Researcher: How does a small helical binder grip a surface where exposed nonpolar side chains lie among charged ones? The target is a Nudix hydrolase domain-containing protein.

Target sequence: MPGEPAGQTALARLAMVADKLWTGEIRTQYAAICYRRTDDSSGPIEVLLITSRGTGRWVIPKGWPMAKKKPHEVASQEAWEEAGVRGRVRKKAWGHYTYVKRLGDGEFIPAMVQVHLLDVQRMEDDFPERHQRELQWFSPRLAASAVGEPELRGLFARLEEREIQRAAAVASKAG

Starting binder, 73 residues: DDDEDEALLLAAQLRLFAREGVRPFRIFRNIKLQFVEELRANGDDDAARLIEEVFEDVMRRHYRRRRRRRRRR

Computed backbone of the complex, before any changes:
């Protein structure tokens, strides 16, 4: 089937994505960093990653805007649909990252993902995509190593730093 | 053709700088890094190298321009 040179095809795709970026053809998605504490309120946190359906890469739950839903509500909905997560999602965005989405017709489009923190309260075993995704808990440091998007790595690094500061503050109060 | 692909990439780079936007350049850089990583994972080192060389040349031109302004002071 198509045996076109990957180098020329890759350049054309990158140029197309760059052109779309400059003309404002960037799509928005909303995502959740789902976190839990491994012990009581003083323990370290873990974050949830899921496999992407196409490549099997580690990503966070995310999706397109939904009618009559606020960004954090979309993030919460996608966390349940893709990972079976129920919890308290923060309305304020934690940050953003970008990636390239491959559309069904082979076209590539840049996407900007707004990320919300979600405090996991429970995991449900029966959810829409349970047969399409592997789920795994990571420390924030290991999650940063596992994902492919540089800005998302940064969001996990920021979370790690906040947890270090939180742990230090808790220790100081106790002491 | 190859020449057309190179021209499109160069045009995209020039548009980024012509808009004077630091944010679109940062987004493009992050997307380029993801593309290069995928190409190398698939064994297409030649395509990855070519993309990196184009990007480095654009950055080099940027720094050269800034140096000329500073020297005129």
């Amino acid at each position: 089937m198509p045996g076109e040179p990957a180098g020329q095809t890759a350049l054309a795709r990158l140029a197309m994505v760059a052109d779309k970026l400059w003309t404002g053809e960037i799509r928005t998605q909303y995502a959740a960093i789902c976190y839990r504490r491994t012990d009581d309120s003083s323990g370290p946190i873990e974050v949830l990653l899921i496999t992407s359906r196409g490549t099997g890469r580690w990503v966070i739950p995310k999706g397109w805007p939904m009618a009559k839903k606020k960004p954090h509500e979309v993030a919460s909905q996608e966390a349940w649909e893709e990972a079976g997560v129920r919890g308290r999602v923060r309305k304020k965005a934690w940050g953003h990252y970008t990636y390239v989405k491959r559309l069904g017709d082979g076209e590539f489009i840049p996407a900007m993902v707004q990320v919300h923190l979600l405090d996991v309260q429970r995991m449900e075993d029966d959810f829409p995509e349970r047969h399409q995704r592997e789920l795994q808990w990571f420390s924030p440091r290991l999650a940063a190593s596992a994902v492919g998007e540089p800005e998302l790595r940064g969001l996990f690094a920021r979370l790690e730093e906040r947890e270090i500061q939180r742990a230090a503050a808790v220790a100081s109060k106790a002491g | 053709d190859d020449d057309e692909d190179e021209a499109l990439l160069l045009a995209a780079q020039l548009r980024l700088f012509a808009r004077e936007g630091v944010r679109p350049f940062r987004i493009f850089r992050n997307i380029k890094l993801q593309f290069v990583e995928e190409l190398r994972a698939n064994g297409d080192d030649d395509a990855a190298r070519l993309i990196e060389e184009v990007f480095e040349d654009v950055m080099r031109r940027h720094y050269r321009r800034r140096r000329r302004r500073r020297r005129r002071r």

Modeller: Every structure and outcome here comes from prediction, and none from an assay. Each trial is compared with the parent sequence, meaning the best binder so far.

Researcher: Binder Gln34, in helix 2, hydrogen-bonds to the backbone of target Thr98 and rests against Tyr99, Glu149 and Pro150. With p.Gln34Val, which way would predicted binding move?

Modeller: Downward, with no reliable pose. Valine's side chain cannot make that hydrogen bond, which probably helps position the helix.

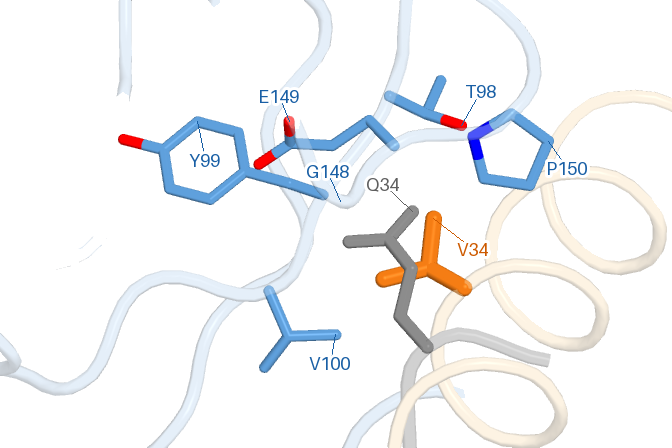
Binder p.Gln34Val near target Thr98, Tyr99 and Pro150, with the old side chain gray, the new one orange and target residues blue. Each close-up shows one of several predicted models, with close polar atoms joined by dashes; the text counts only contacts that most of the models share.

Researcher: Binder Phe17, in helix 1, only grazes target Trp22. How does p.Phe17Ile compare?

Modeller: It is predicted to outperform the parent sequence, and is kept. Ile17 meets target Ala18, and helix 1 gains contacts with target Thr9, Leu11 and Ala15. A smaller aliphatic group may let the helix settle closer.

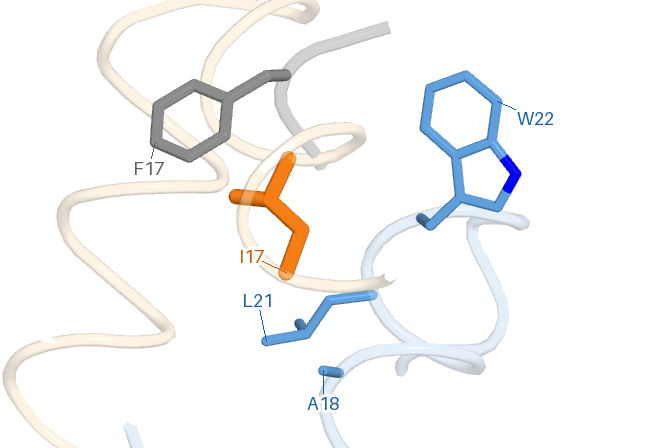
Binder p.Phe17Ile near target Ala18, Leu21 and Trp22, with the old binder overlaid on the new pose.

Researcher: Binder Gln13, also in helix 1, lies against target Ala18 and Asp19. Should p.Gln13His be avoided?

Modeller: Not necessarily; it is predicted to be neutral. Histidine touches the same pair, apparently adding nothing, and Gln13 stays.

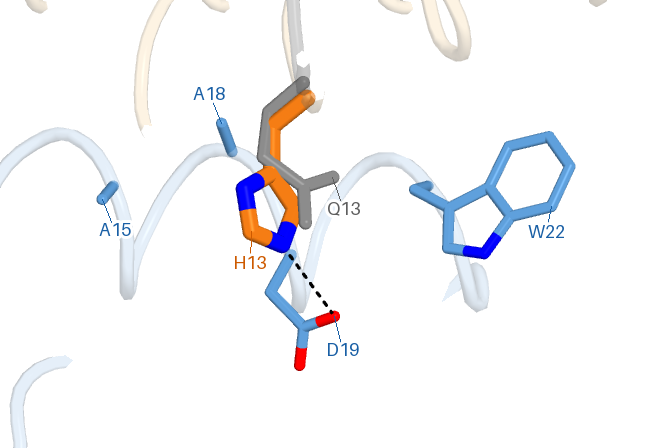
Binder p.Gln13His near target Ala18 and Asp19.

Researcher: Binder Leu39, in helix 2, contacts target Ala10, while binder Ala47, in helix 3, brushes target Leu11. What is your verdict on p.Leu39Phe with p.Ala47Val?

Modeller: Very unfavourable: predicted binding falls sharply, and no dependable pose emerges. Both side chains grow, so crowding is plausible, but neither can be singled out.

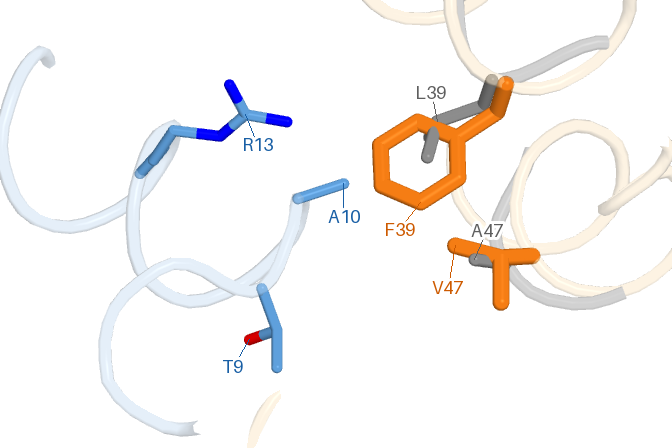
Binder p.Leu39Phe and p.Ala47Val near target Thr9, Ala10 and Arg13.

Researcher: Weaker or stronger with p.Leu39Asp alone, at that same contact with target Ala10?

Modeller: Much weaker, in the prediction. Asp39 forms a salt bridge with target Arg13, but the Ala10 contact goes, as do others at target Thr9, Ala15 and Met112. The ion pair seemingly cannot replace leucine's nonpolar fit.

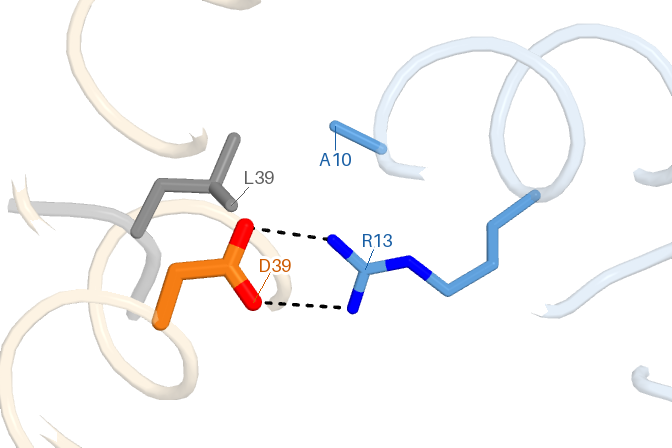
Binder p.Leu39Asp near target Ala10 and Arg13.

Researcher: Binder Phe35, in helix 2, sits against target Arg13, Leu14 and Val100. Does p.Phe35Tyr improve predicted recognition when combined with p.Gln13His, beside target Ala18 and Asp19?

Modeller: No, modelled recognition worsens. Both residues keep their partners, so the contacts offer little explanation. Histidine alone is neutral, which points to tyrosine or the combination.

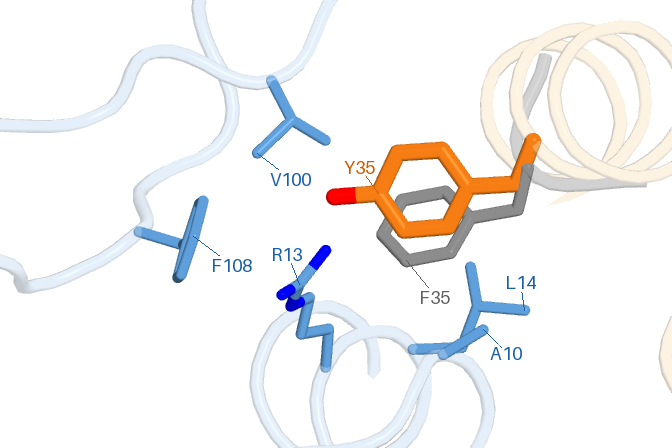
Binder p.Phe35Tyr near target Arg13, Leu14 and Val100.

Researcher: Binder Glu6, in helix 1, hydrogen-bonds to target Thr9 and touches Leu11 and Ala12. Where would predicted binding go with p.Glu6Arg plus p.Phe35Trp, at the ring beside target Leu14 and Val100?

Modeller: Steeply downward, without a trustworthy pose. Tryptophan may be too large there, though the charge reversal could also contribute.

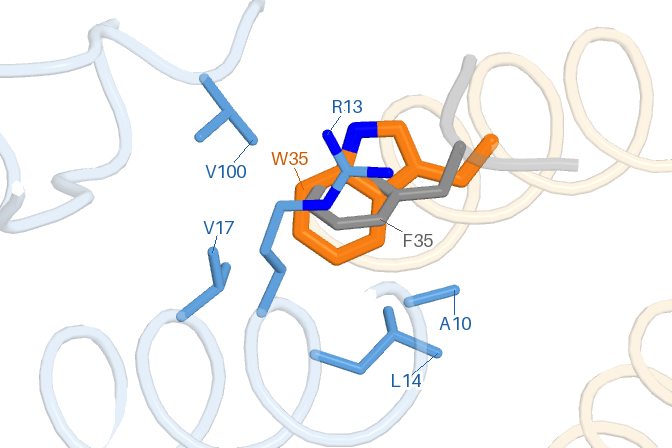
Binder p.Phe35Trp near target Arg13, Leu14, Val17 and Val100.

Researcher: Binder Gln13 still contacts target Ala18 and Asp19, and binder Ala47 scarcely reaches target Leu11. How does p.Gln13Arg with p.Ala47Glu compare?

Modeller: It beats the parent sequence in predicted affinity, and both mutations carry forward. Binder Arg13 forms a salt bridge with target Asp19. Binder Glu47 hydrogen-bonds to the backbone of target Ala10 and Leu11, where a helix begins and free amide groups suit a carboxylate. Either or both could explain the gain.

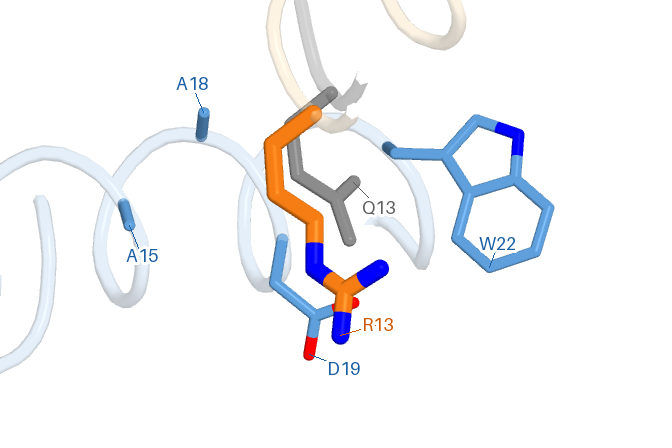
Binder p.Gln13Arg near target Ala15, Ala18 and Asp19.

Researcher: Binder Ala7, in helix 1, skims target Leu11, and binder Leu39 still covers target Ala10. Should p.Ala7Leu with p.Leu39Met be avoided?

Modeller: Yes, predicted binding drops heavily. Leu7 reaches target Leu11 and Met39 retains Ala10, but binder Glu47 loses its hold on Ala10 and binder Leu50 leaves Leu11. Either replacement might be displacing helix 3.

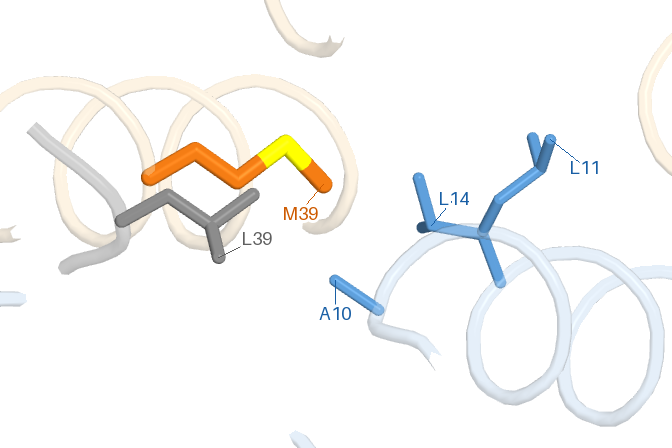
Binder p.Leu39Met near target Ala10, Leu11 and Leu14.

Researcher: Binder Glu6 contacts target Thr9 and Leu11, binder Ile17 now touches target Ala18, Leu21 and Trp22, and binder Arg69, in helix 3, has no lasting partner. Your verdict on p.Glu6Thr, p.Ile17Leu and p.Arg69Thr together?

Modeller: Neutral; predicted binding is flat, so the parent sequence stands. Thr6 touches target Leu11 and Ala12 without the Thr9 hydrogen bond, Leu17 keeps isoleucine's partners, and Thr69 stays clear. That hydrogen bond looks dispensable.

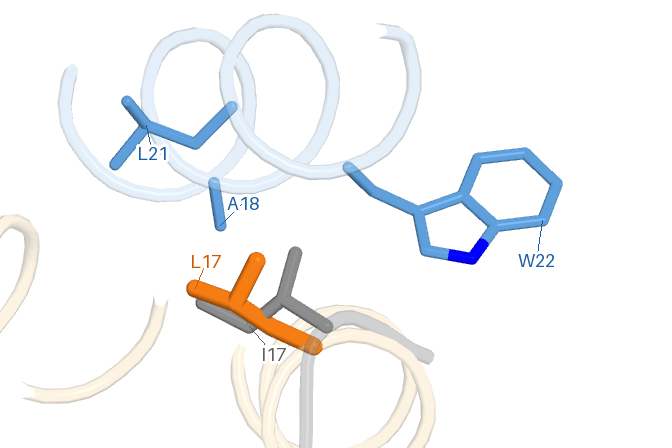
Binder p.Ile17Leu near target Ala18, Leu21 and Trp22.

Researcher: Besides Glu6 at target Thr9 and Leu11, the binder has helix 1's Leu10 against target Leu14 and Ala15, and helix 3's Leu50 against target Leu11. Weaker or stronger with p.Glu6Arg, p.Leu10Ile and p.Leu50Gly?

Modeller: Weaker, as computed. Arg6 shifts to target Ala12 and Ala15, Ile10 adds target Leu11, and Gly50 makes no stable contact. Glycine removes nonpolar surface and tends to loosen helices, a possible cause that this trial cannot isolate.

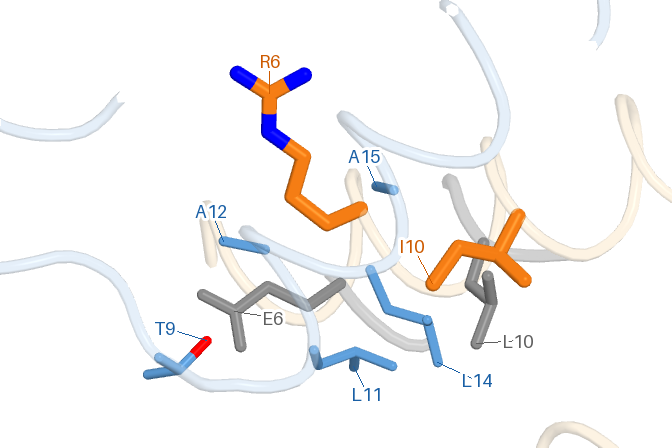
Binder p.Glu6Arg and p.Leu10Ile near target Leu11, Ala12, Leu14 and Ala15.

Researcher: Binder Glu38, in helix 2, touches target Met1 and forms a salt bridge with Arg57. Does p.Glu38Leu improve predicted recognition alongside p.Leu50Phe, next to target Leu11?

Modeller: No, it is predicted to worsen. Leu38 touches target Pro2 and Arg57 but cannot pair charges. Phe50 keeps target Leu11, while binder Glu47 loses its hydrogen bond there. Either loss may matter.

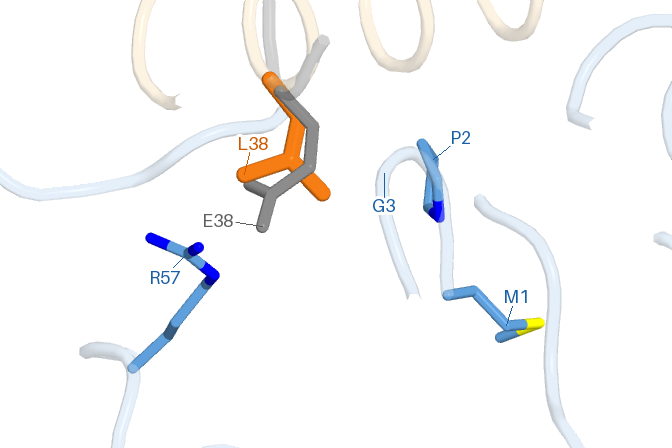
Binder p.Glu38Leu near target Met1, Pro2 and Arg57.

Researcher: Binder Pro24, in helix 2, grazes target Leu21. Binder Gln34 bonds to the backbone of target Thr98, and binder Glu47 to that of target Ala10 and Leu11. Which way would p.Pro24Tyr, p.Gln34Tyr and p.Glu47Thr move predicted binding?

Modeller: Far downward, leaving no credible pose. Replacing both backbone-binding residues is a likely reason, although the added rings could also clash.

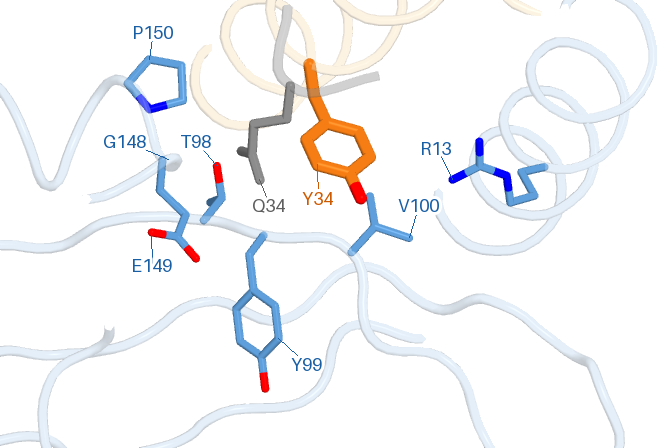
Binder p.Gln34Tyr near target Thr98, Tyr99, Glu149 and Pro150.

Researcher: Binder Gly21, in a loop, has no regular partner, binder Pro24 lies just by target Leu21, and binder Glu6 still bonds to target Thr9. How does the variant with p.Glu6Thr, p.Gly21Arg and p.Pro24Gly compare?

Modeller: It is expected to outperform the parent sequence, and replaces it. Arg21 lies against target Trp22 and hydrogen-bonds to its backbone, and binder Arg13 also reaches that tryptophan. Thr6 touches target Leu11, and Gly24 remains marginal. The arginine contacts plausibly help, but the three mutations share the credit.

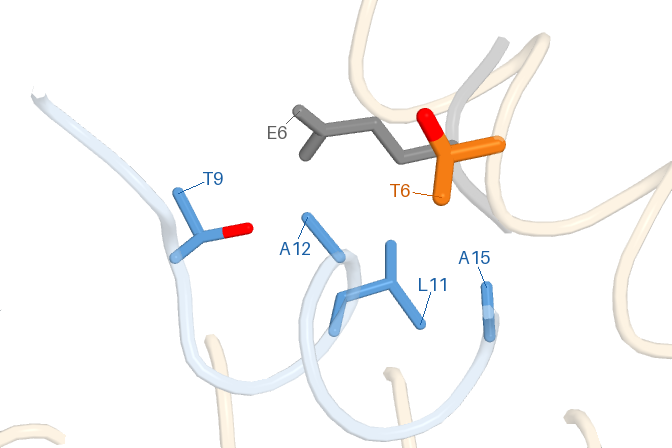
Binder p.Glu6Thr near target Thr9, Leu11 and Ala12.

Researcher: Binder Asp3, in helix 1, brushes target Thr9 and Leu11. Binder Phe35 contacts target Ala10, Arg13, Leu14 and Val100, and binder Arg71, in the tail, touches nothing consistently. Should p.Asp3Glu, p.Phe35Tyr and p.Arg71Gly together be avoided?

Modeller: Not necessarily; the prediction is neutral, and the parent sequence stays. Glu3 grazes target Leu11, Gly71 remains free, and Tyr35 keeps the ring's partners. Tyrosine's effect thus seems to depend on the surrounding sequence.

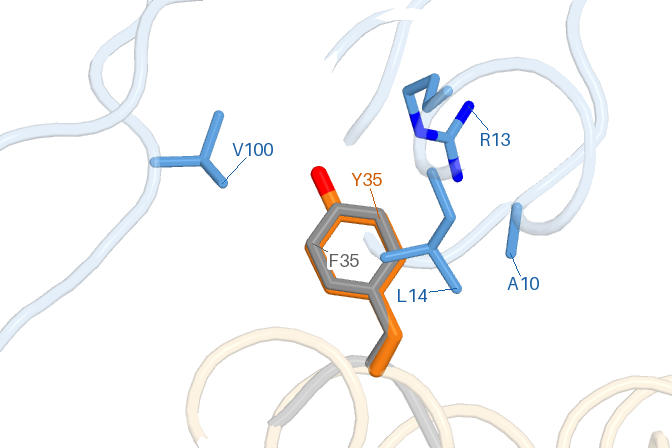
Binder p.Phe35Tyr near target Ala10, Arg13, Leu14 and Val100.

Researcher: Which design is best overall?

Modeller: The one carrying p.Glu6Thr, p.Gln13Arg, p.Phe17Ile, p.Gly21Arg, p.Pro24Gly and p.Ala47Glu. It is predicted to bind far better than the starting binder, with a confidently modelled interface.

Final sequence: DDDEDTALLLAARLRLIARERVRGFRIFRNIKLQFVEELRANGDDDEARLIEEVFEDVMRRHYRRRRRRRRRR

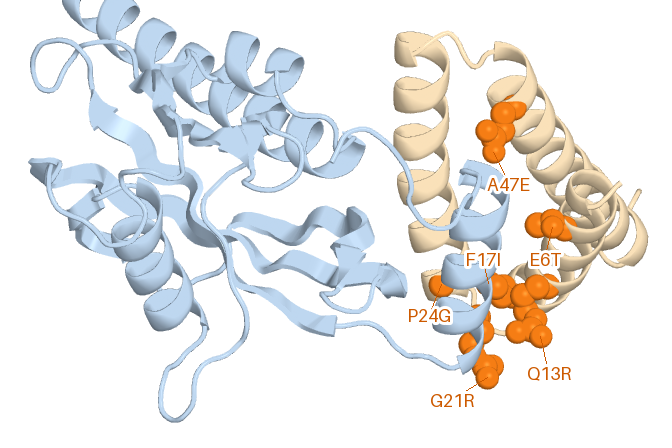
The final complex, with the target pale blue, the binder pale orange and side chains that differ from the start as orange spheres.

Researcher: What does this target want from a binder?

Modeller: The predictions favour nonpolar cover along the target helix from Ala10 to Trp22: leucine at binder positions 10, 39 and 50, an aliphatic residue at 17, and phenylalanine at 35, where tyrosine is sometimes tolerated. Binder Ile27, Phe28, Ile31 and Ile51 add packing but are never varied.

Around that core, they favour binder Gln34 and Glu47 for hydrogen bonds to the target backbone, binder Arg13 and Glu38 opposite target Asp19 and Arg57, and binder Arg21 at target Trp22. They disfavour replacing binder Gln34 or Leu39, and combinations that put tryptophan at 35 or glycine at 50. Much of this rests on grouped mutations, so the individual preferences remain inferences.